Side-chain changes in a nanobody against YgiN

The starting design is a nanobody (VHH) of 117 residues, modelled against a helical stretch and the neighbouring strands of the quinol monooxygenase YgiN from Flavobacteriaceae. All structures and binding effects described here come from computation, and none has been measured.

Target sequence: MKKSYLTLVVHILVKEEFREEIKAALLKLIGPTRGEEGNIAYDLHQDNENPNLFLFHEKWVNQDYLTKHSQSKHIAAYRVVSKDKLENVTAFKMTELTA

Starting binder sequence: QLQLVESGGGLVQAGGSLRLSCTASGSTDGMGWFRQGPGKEREFVAYIFVGGGTTYYADSVKGRFTISRDNAKNTLYLQMNSLKSEDTAVYYCAADLGWYLSDKYVWGKGTRVTVSS

Computed backbone of the complex, before any changes:
């Protein structure tokens, strides 16, 4: 059995000198995103061993809602703020599996 | 390779207006304008998502500058009103080829704007 919603996992590795600025910017995304139509979950994590590594675990009703979210004003603001301050970003689109 | 061609720069008196254009050779997720004043770092001016038309502005230009796009012509515009001497800069068109939370900016060669008193 598999869930019909879209799961997205995003790993964000930040340049050390910008970590606190980017952490604050990532936190600012949470409220507006959880208020968007089609958002099921939007959870930010920081790695316990590497403080420059962050992870978003997201659930969206479908790709159309994720696409609208990716073009929102708060995402635009983030992409401007984060310019040249990230080391690497990796994303995985997944389907949740159940027993 | 994506190419960006800016135009519309020039000399203008304070309080005047100017419209910059930037034509892109291909599709992008978002586009924007940045500027670099004398002795300064390049700074953000305005951003627009191509698909939805959502815009975002630097505080210093809000209410004076308007970013827009003609999707049929792949052309980005910046309407600059109520120009001030601090707006003097080389203005760069940028295309954001990134996805979601990542960025990959491609730059034009810039167009010079000089605001005289």
């Amino acid at each position: 059995m598999k869930k019909s919603y879209l799961t997205l996992v995003v790993h964000i590795l930040v340049k050390e000198e910008f970590r606190e600025e980017i952490k604050a910017a990532l936190l600012k995304l949470i409220g507006p995103t959880r208020g968007e139509e089609g958002n099921i979950a939007y959870d930010l994590h920081q790695d316990n061993e590497n403080p420059n590594l962050f992870l978003f675990h997201e659930k969206w009703v479908n790709q159309d809602y994720l696409t609208k979210h990716s073009q929102s004003k708060h995402i635009a603001a983030y992409r401007v703020v984060s310019k040249d301050k990230l080391e690497n970003v990796t994303a995985f689109k997944m389907t949740e599996l159940t027993a | 390779q994506l190419q960006l061609v800016e135009s519309g720069g020039g000399l203008v008196q304070a309080g005047g207006s100017l419209r910059l254009s930037c034509t892109a050779s291909g599709s992008t997720d978002g586009m924007g304008w940045f500027r670099q004043g004398p002795g300064k770092e390049r700074e953000f001016v305005a951003y627009i998502f191509v698909g939805g038309g959502t815009t975002y502005y630097a505080d210093s230009v809000k209410g004076r500058f308007t970013i827009s796009r003609d999707n049929a012509k792949n052309t980005l515009y910046l309407q600059m009103n109520s120009l001030k001497s601090e707006d003097t800069a080389v203005y760069y068109c940028a295309a954001d080829l990134g996805w979601y939370l990542s960025d990959k900016y491609v730059w034009g060669k810039g167009t010079r704007v000089t605001v005289s008193s």

Numbering runs sequentially along each chain and follows no antibody scheme. The binder's Y100 reaches between the target's helices and strands, with L101 beside it. Binder F44, Y47, F49 and Y56 cover the helical surface around target A76 and V80. Target R79 forms salt bridges with binder D29 and D96, while target K83 lies against binder F34, Y105 and W107. Each variant is made from the working design, the best so far, and compared with it.

1. Is it worth changing F to L at position 49 and L to G at position 101? Binder F49 rests on target Q71, A76 and R79, and L101 on target F56 and Y78. Probably not: predicted binding falls sharply. The variant cannot be placed reliably on the target. Both changes remove hydrophobic surface, a plausible cause, but their effects cannot be separated here.

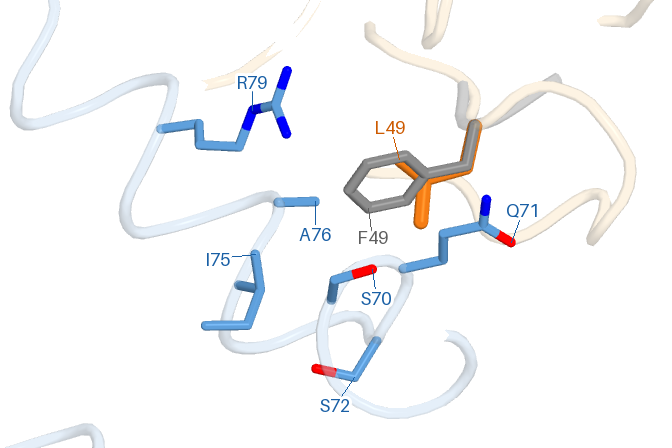
F to L at position 49, laid onto the earlier pose, with the old side chain gray, the new one orange and target residues including Q71, A76 and R79 blue. Each close-up shows one of several predicted models, with close polar atoms joined by dashes; the description keeps to bonds found in a majority of the models.

2. Suppose the binder changes from Y to W at position 105, where it lies against target K83. What happens to binding? It is predicted to improve, and this becomes the working design. W105 keeps the K83 contact, perhaps covering more of the lysine's hydrocarbon stem with its broader ring. Elsewhere, binder Y47 gains a hydrogen bond to target R79, and binder W99 leaves target A91.

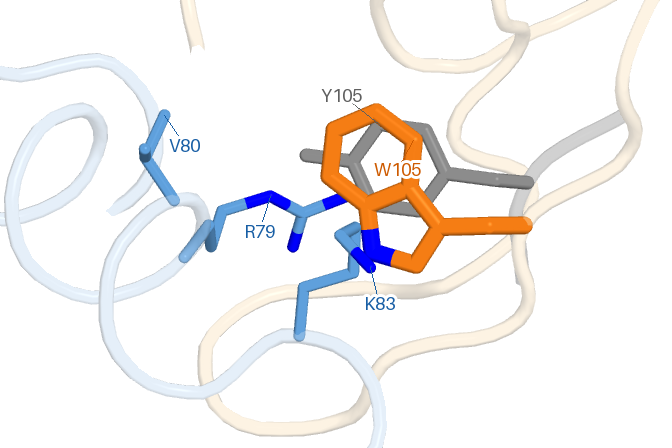
Y to W at position 105, beside target R79, V80 and K83.

3. Does L to F at position 97, a residue with no consistent target contact, make a better binder? No, the prediction is a worse one. F97 finds no steady partner either. Binder W99 regains target A91, but binder D29 and Y47 lose their bonds to target R79. The ring may act indirectly, by disturbing the loop that carries it.

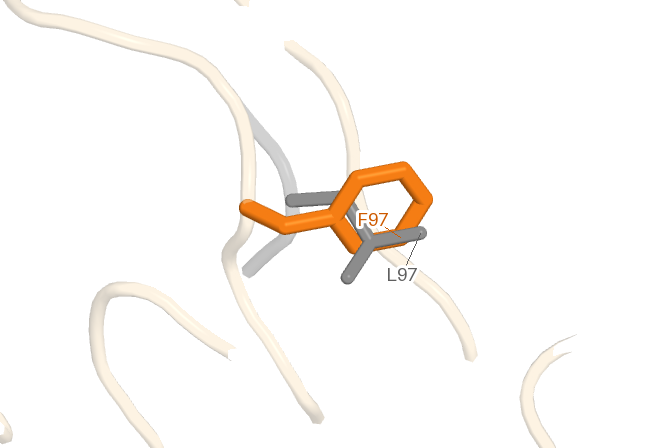
L to F at position 97, with no target residue near enough to draw.

4. Would Y to W at position 56 with G to D at position 98 be worthwhile? Binder Y56 covers target A76, A77 and V80, and the G98 backbone hydrogen-bonds to target R79. Probably not; a large loss of binding is predicted. No dependable bound arrangement emerges. Either larger side chain could crowd the helix, and neither can be singled out.

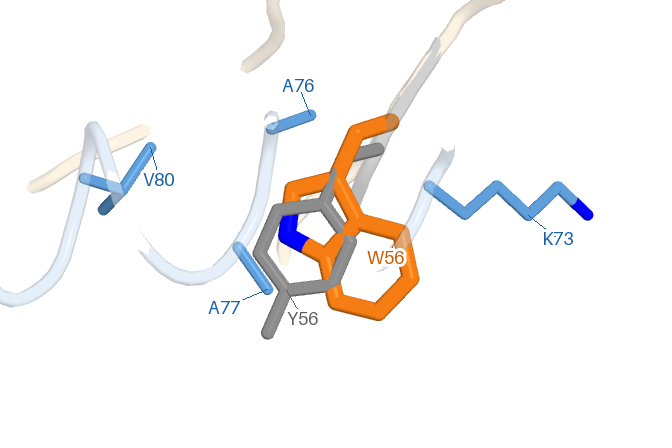
Y to W at position 56, with target K73, A76, A77 and V80.

5. Binder F49 now touches target Q71, I75, A76 and R79. What would follow from F to W at position 49? Binding is expected to weaken. W49 retains only Q71. Although binder W99 picks up target A91, the bonds from binder D29 and Y47 to R79, and from binder G52 to Q71, disappear. Tryptophan seems too bulky to settle where phenylalanine sits.

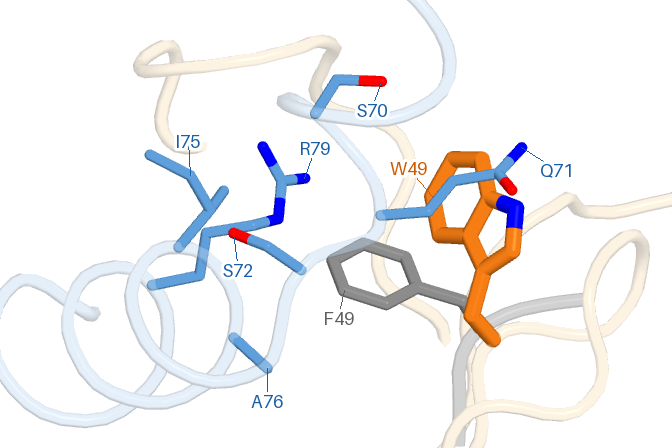
F to W at position 49, with target Q71, I75, A76 and R79.

6. Do F to E at position 49 and S to D at position 102 improve the binder? F49 lies across target Q71, I75, A76 and R79, while S102 meets target V89. No, modelled binding is far worse. There is no trustworthy complex to inspect. Burying either new carboxylate could be costly, since charged groups must shed water to enter an interface.

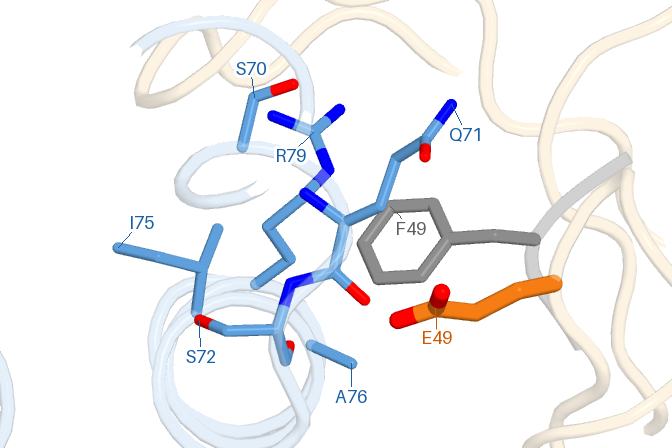
F to E at position 49, near target Q71, I75, A76 and R79.

7. Is F to D at position 49 worth making alone, replacing the ring that meets target Q71, I75, A76 and R79? Probably not, as computed binding drops steeply. The binder's placement is again uncertain, and this time a single change is responsible. The site appears to need nonpolar bulk, even with the positive R79 nearby.

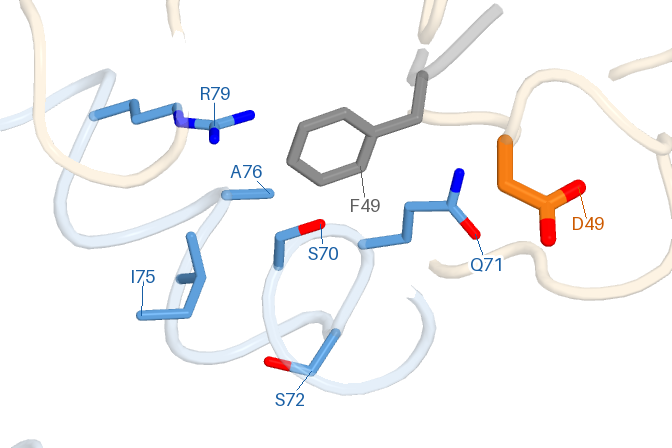
F to D at position 49, shown with target Q71, I75, A76 and R79.

8. What if T to P at position 55 and D to R at position 103 are introduced together? Binder T55 grazes target K73, and D103 hydrogen-bonds to the backbone of target D84, close to its matching negative charge. Binding is predicted to weaken greatly. No reliable fit is found. Proline may distort the binder's strand, or arginine may sit badly near target R79 and K83.

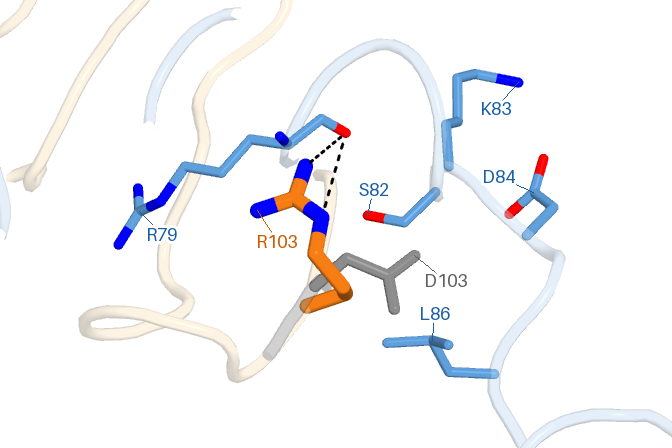
D to R at position 103, with target R79, S82, K83 and D84.

9. Does D to E at position 96, which forms a salt bridge with target R79, give a better binder? No, a much worse one is predicted. E96 keeps the bridge and also presses against the arginine, but binder D29, Y47 and F49 lose their interactions with it, and F49 gains target S70. The extra methylene may push R79 away from its other partners.

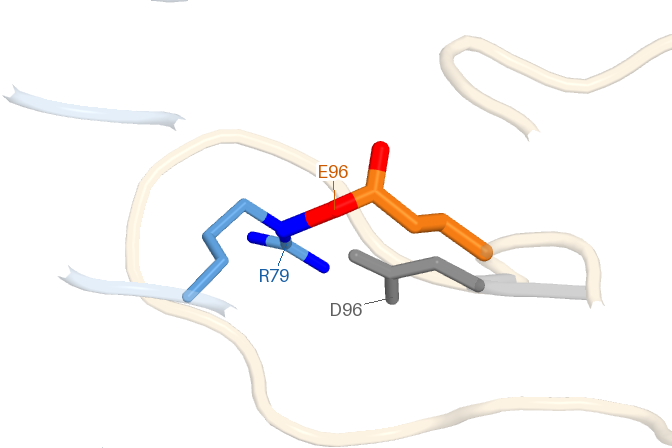
D to E at position 96, next to target R79.

10. Binder L101 nestles against target F56 and Y78. Is L to H at position 101 worth it? Probably not; binding is predicted to fall a long way. H101 only brushes target V89. Binder W99 and Y100 pick up target R79 and A91 respectively, while binder D29, Y47 and F49 let go of R79. A polar ring probably suits this hydrophobic patch poorly.

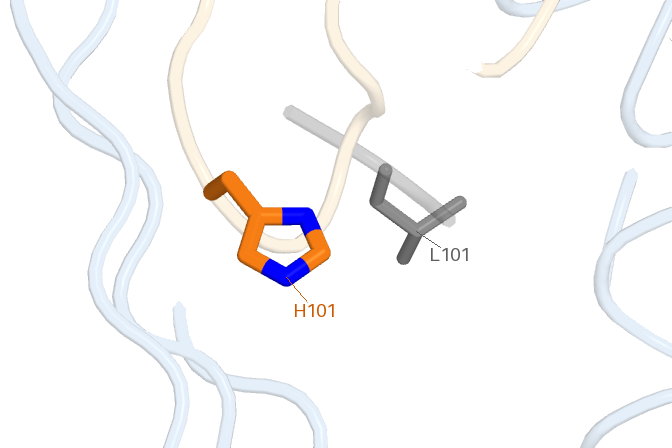
L to H at position 101, with the old binder laid onto the new pose and no target residue within drawing range.

11. Suppose Y to G at position 56 removes the binder ring covering target A76, A77 and V80. How does binding respond? It is expected to weaken severely. The variant has no convincing position on the target. Losing that cover is a likely cause, and glycine may also loosen the binder's strand.

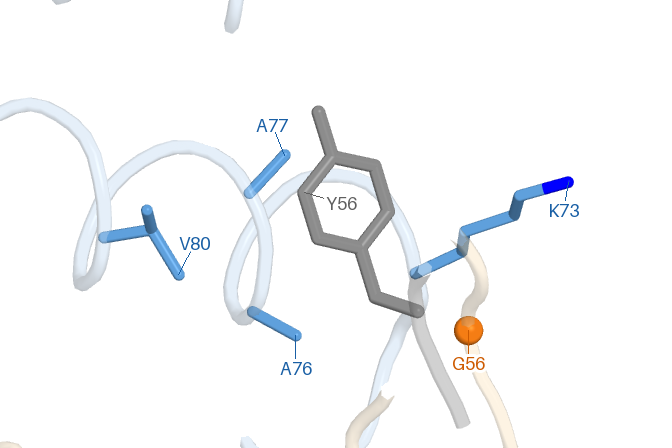
Y to G at position 56, alongside target K73, A76, A77 and V80.

12. Is the binder better with D to N at position 103, where the aspartate bonds to the backbone of the acidic target D84? Yes, far better by prediction, and the change joins the working design. N103 hydrogen-bonds to target S82, binder T54 gains target S72, and binder W99 leaves target K93. The neutral amide probably relieves charge repulsion while keeping size and polarity. Arginine also removes the negative charge in variant 8, but it is long, positive and accompanied by a proline.

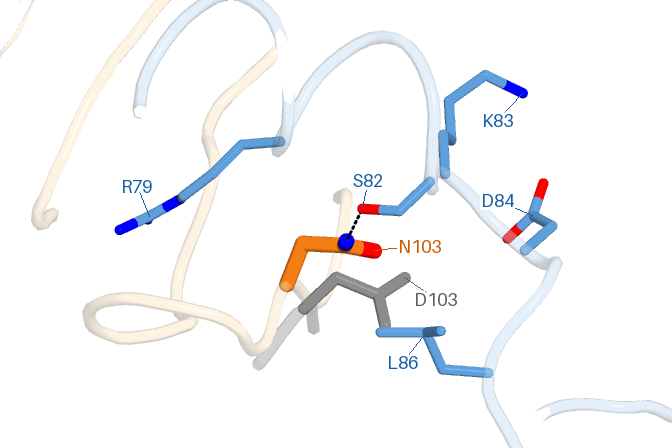
D to N at position 103, with target S82, K83 and D84.

13. Binder L101 now contacts target I12, F56 and Y78. Does it pay to change L to I at position 101? Probably not: a large drop in binding is predicted. I101 holds no lasting contact, and the binder shifts. Its D96 pairs with target K83 and its W99 meets target V10, while its F34, G52 and G98 lose target K83, Q71 and R79 respectively. Branching next to the backbone seems to spoil the fit despite similar hydrophobicity.

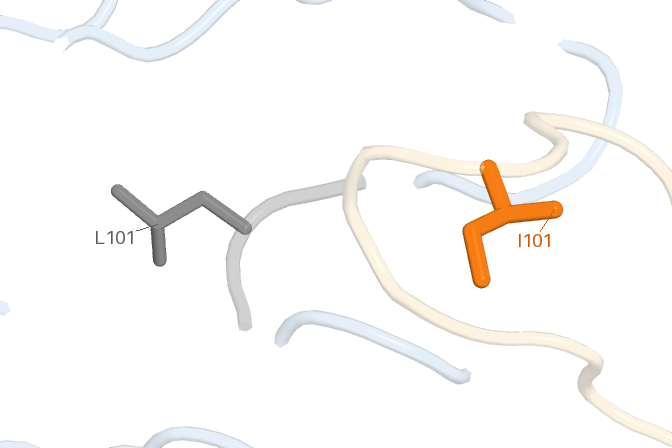
L to I at position 101, with the old binder overlaid on the new pose and no target residue close enough to show.

14. What would Y to H at position 100 do? Binder Y100 sits among target L8, V10, E58, H69, S70 and I75, hydrogen-bonding to Y42, E58 and H69 and, through its backbone, to R79. Predicted binding weakens. H100 still touches L8 and H69 and bonds to E58, S70 and R79, but loses V10, I75 and Y42. Binder W99 and L101 gain target K93 and V10 respectively. The shorter side chain apparently fills the pocket only partly.

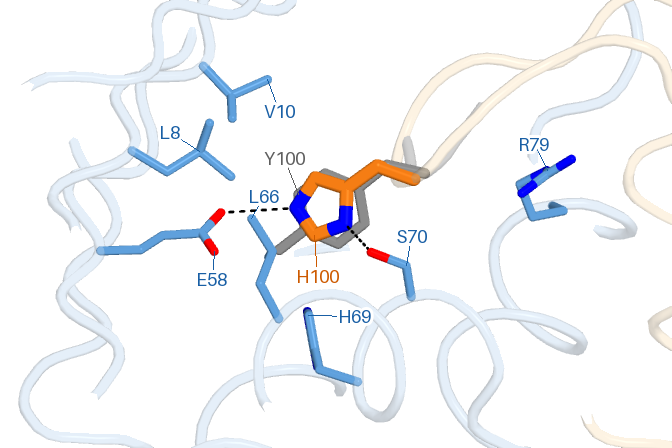
Y to H at position 100, among target L8, V10, E58, H69 and S70.

15. Does Y to L at position 56, over target A76, A77 and V80, make a better binder? No, it is computed to be worse. L56 keeps the alanines but misses V80, which binder W105 now touches, and binder F49 loses target I75. The penalty is milder than with glycine, suggesting that leucine supplies part of the surface the ring provides.

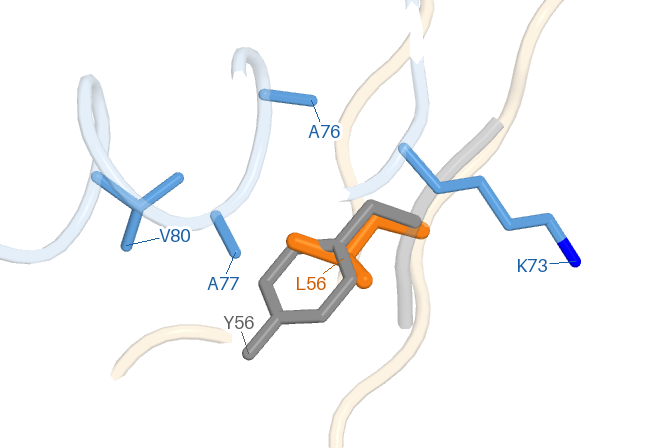
Y to L at position 56, with target A76, A77 and V80.

16. Is L to G at position 101 worthwhile by itself, given that the leucine meets target I12, F56 and Y78? Probably not; modelled binding is much weaker. G101 forms a backbone hydrogen bond with target V89, and neighbouring binder residues add contacts, but binder D29, G52 and T54 lose target R79, Q71 and S72 respectively. The additions apparently cannot replace a buried leucine. This change could suffice to explain variant 1.

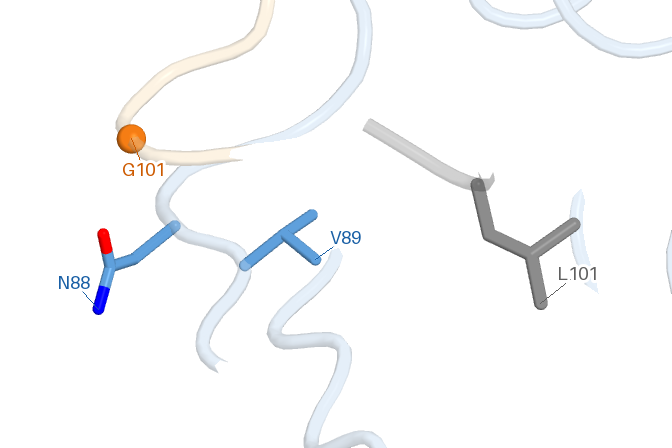
L to G at position 101, near target N88 and V89, with the old binder laid onto the new pose.

17. Suppose the binder takes G to A at position 30 and G to Y at position 52. What happens? G30 has no regular target partner, and the G52 backbone hydrogen-bonds to target Q71. Binding is predicted to improve, and both changes enter the working design. Y52 keeps that bond and lies against target T67, K68 and Q71, while A30 just reaches target R79. Binder G51 gains a backbone bond to Q71, and binder Y100 loses its own to R79. The added ring is a plausible contributor, but neither change is tested alone.

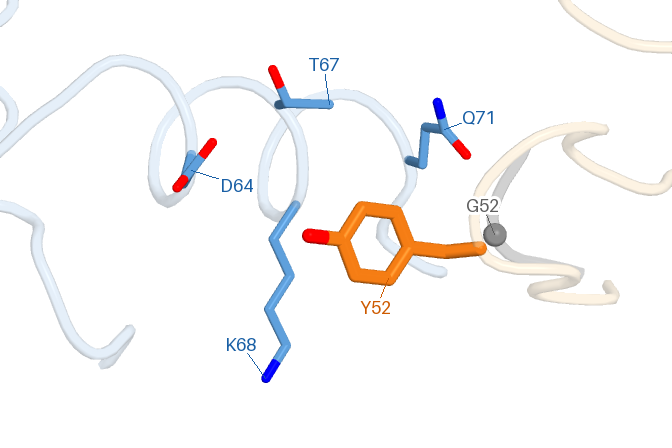
G to Y at position 52, with target D64, T67, K68 and Q71.

18. Do G to S at position 51 and Y to D at position 52 improve the binder? Both old backbones bond to target Q71, and Y52 covers target T67, K68 and Q71. No, predicted binding is far poorer. S51 hydrogen-bonds to Q71, but D52 scarcely reaches it. Binder Y47, F49 and T54 lose interactions with target V80, R79 and Q71 respectively. Trading the ring for a charge may be the cause, though the serine could contribute.

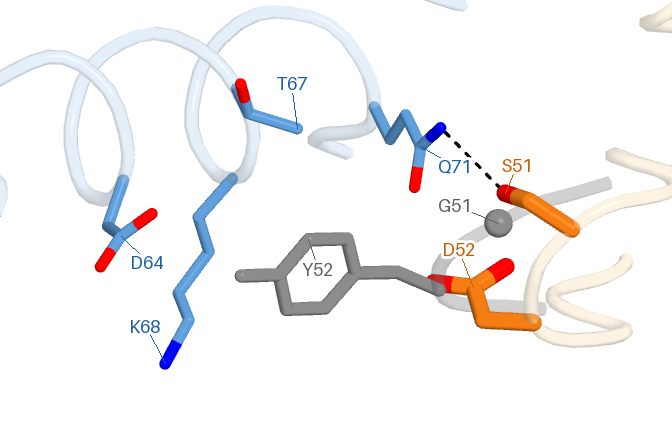
Y to D at position 52 and G to S at position 51, with target D64, T67, K68 and Q71.

19. Are G to L at position 51 and W to F at position 105 worth making? The binder's G51 backbone bonds to target Q71, and its W105 leans on target K83. Not for binding: little difference is expected, so the working design stays. L51 and F105 preserve those contacts. Binder N103 gains a hydrogen bond to the target R79 backbone, and binder Y56 loses target K73. Both changes may be tolerated, or their effects may cancel.

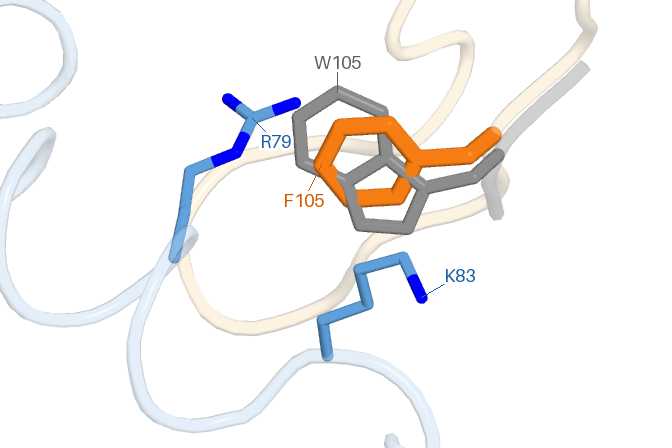
W to F at position 105, beside target R79 and K83.

The best design overall is variant 17, which is predicted to bind far better than the start. It carries G to A at position 30, G to Y at position 52, D to N at position 103 and Y to W at position 105.

Final binder sequence: QLQLVESGGGLVQAGGSLRLSCTASGSTDAMGWFRQGPGKEREFVAYIFVGYGTTYYADSVKGRFTISRDNAKNTLYLQMNSLKSEDTAVYYCAADLGWYLSNKWVWGKGTRVTVSS

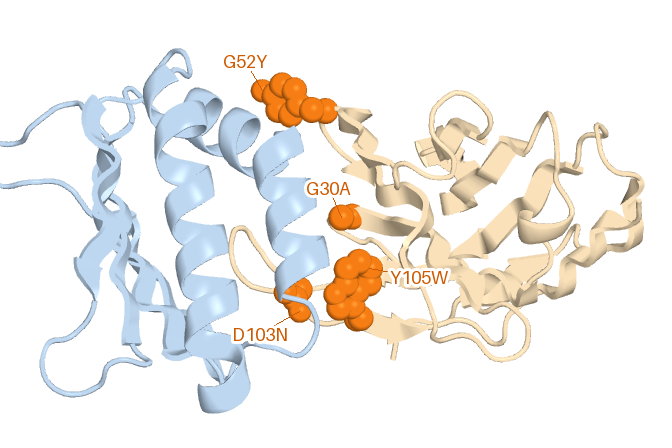
The whole final complex, with the target pale blue, the binder pale orange and the side chains that differ from the start as orange spheres.

Against this target, the predictions favor closely fitted hydrophobic and aromatic side chains. The binder does best with tyrosine at 100, reaching the target's Y42, E58 and H69, and with leucine at 101 against the target's F56 and Y78. Along the helical surface, the preferred binder residues are phenylalanine at 49 and tyrosine at 56. Tyrosine at 52, favored together with alanine at 30, extends that cover to target T67 and K68.

Around the target's charges, the predictions favor aspartate at binder position 96, sharing R79 with binder D29, and neutral asparagine at 103 near target S82 and D84. Target K83 suits an aromatic ring at binder position 105, where tryptophan outranks tyrosine and phenylalanine may also serve. The binder changes to avoid are an acid or a larger ring at 49, smaller side chains at 56 and 100, glycine or histidine at 101, and phenylalanine at 97. Even conservative swaps need care, since glutamate at 96 and isoleucine at 101 each bring a large predicted loss of binding.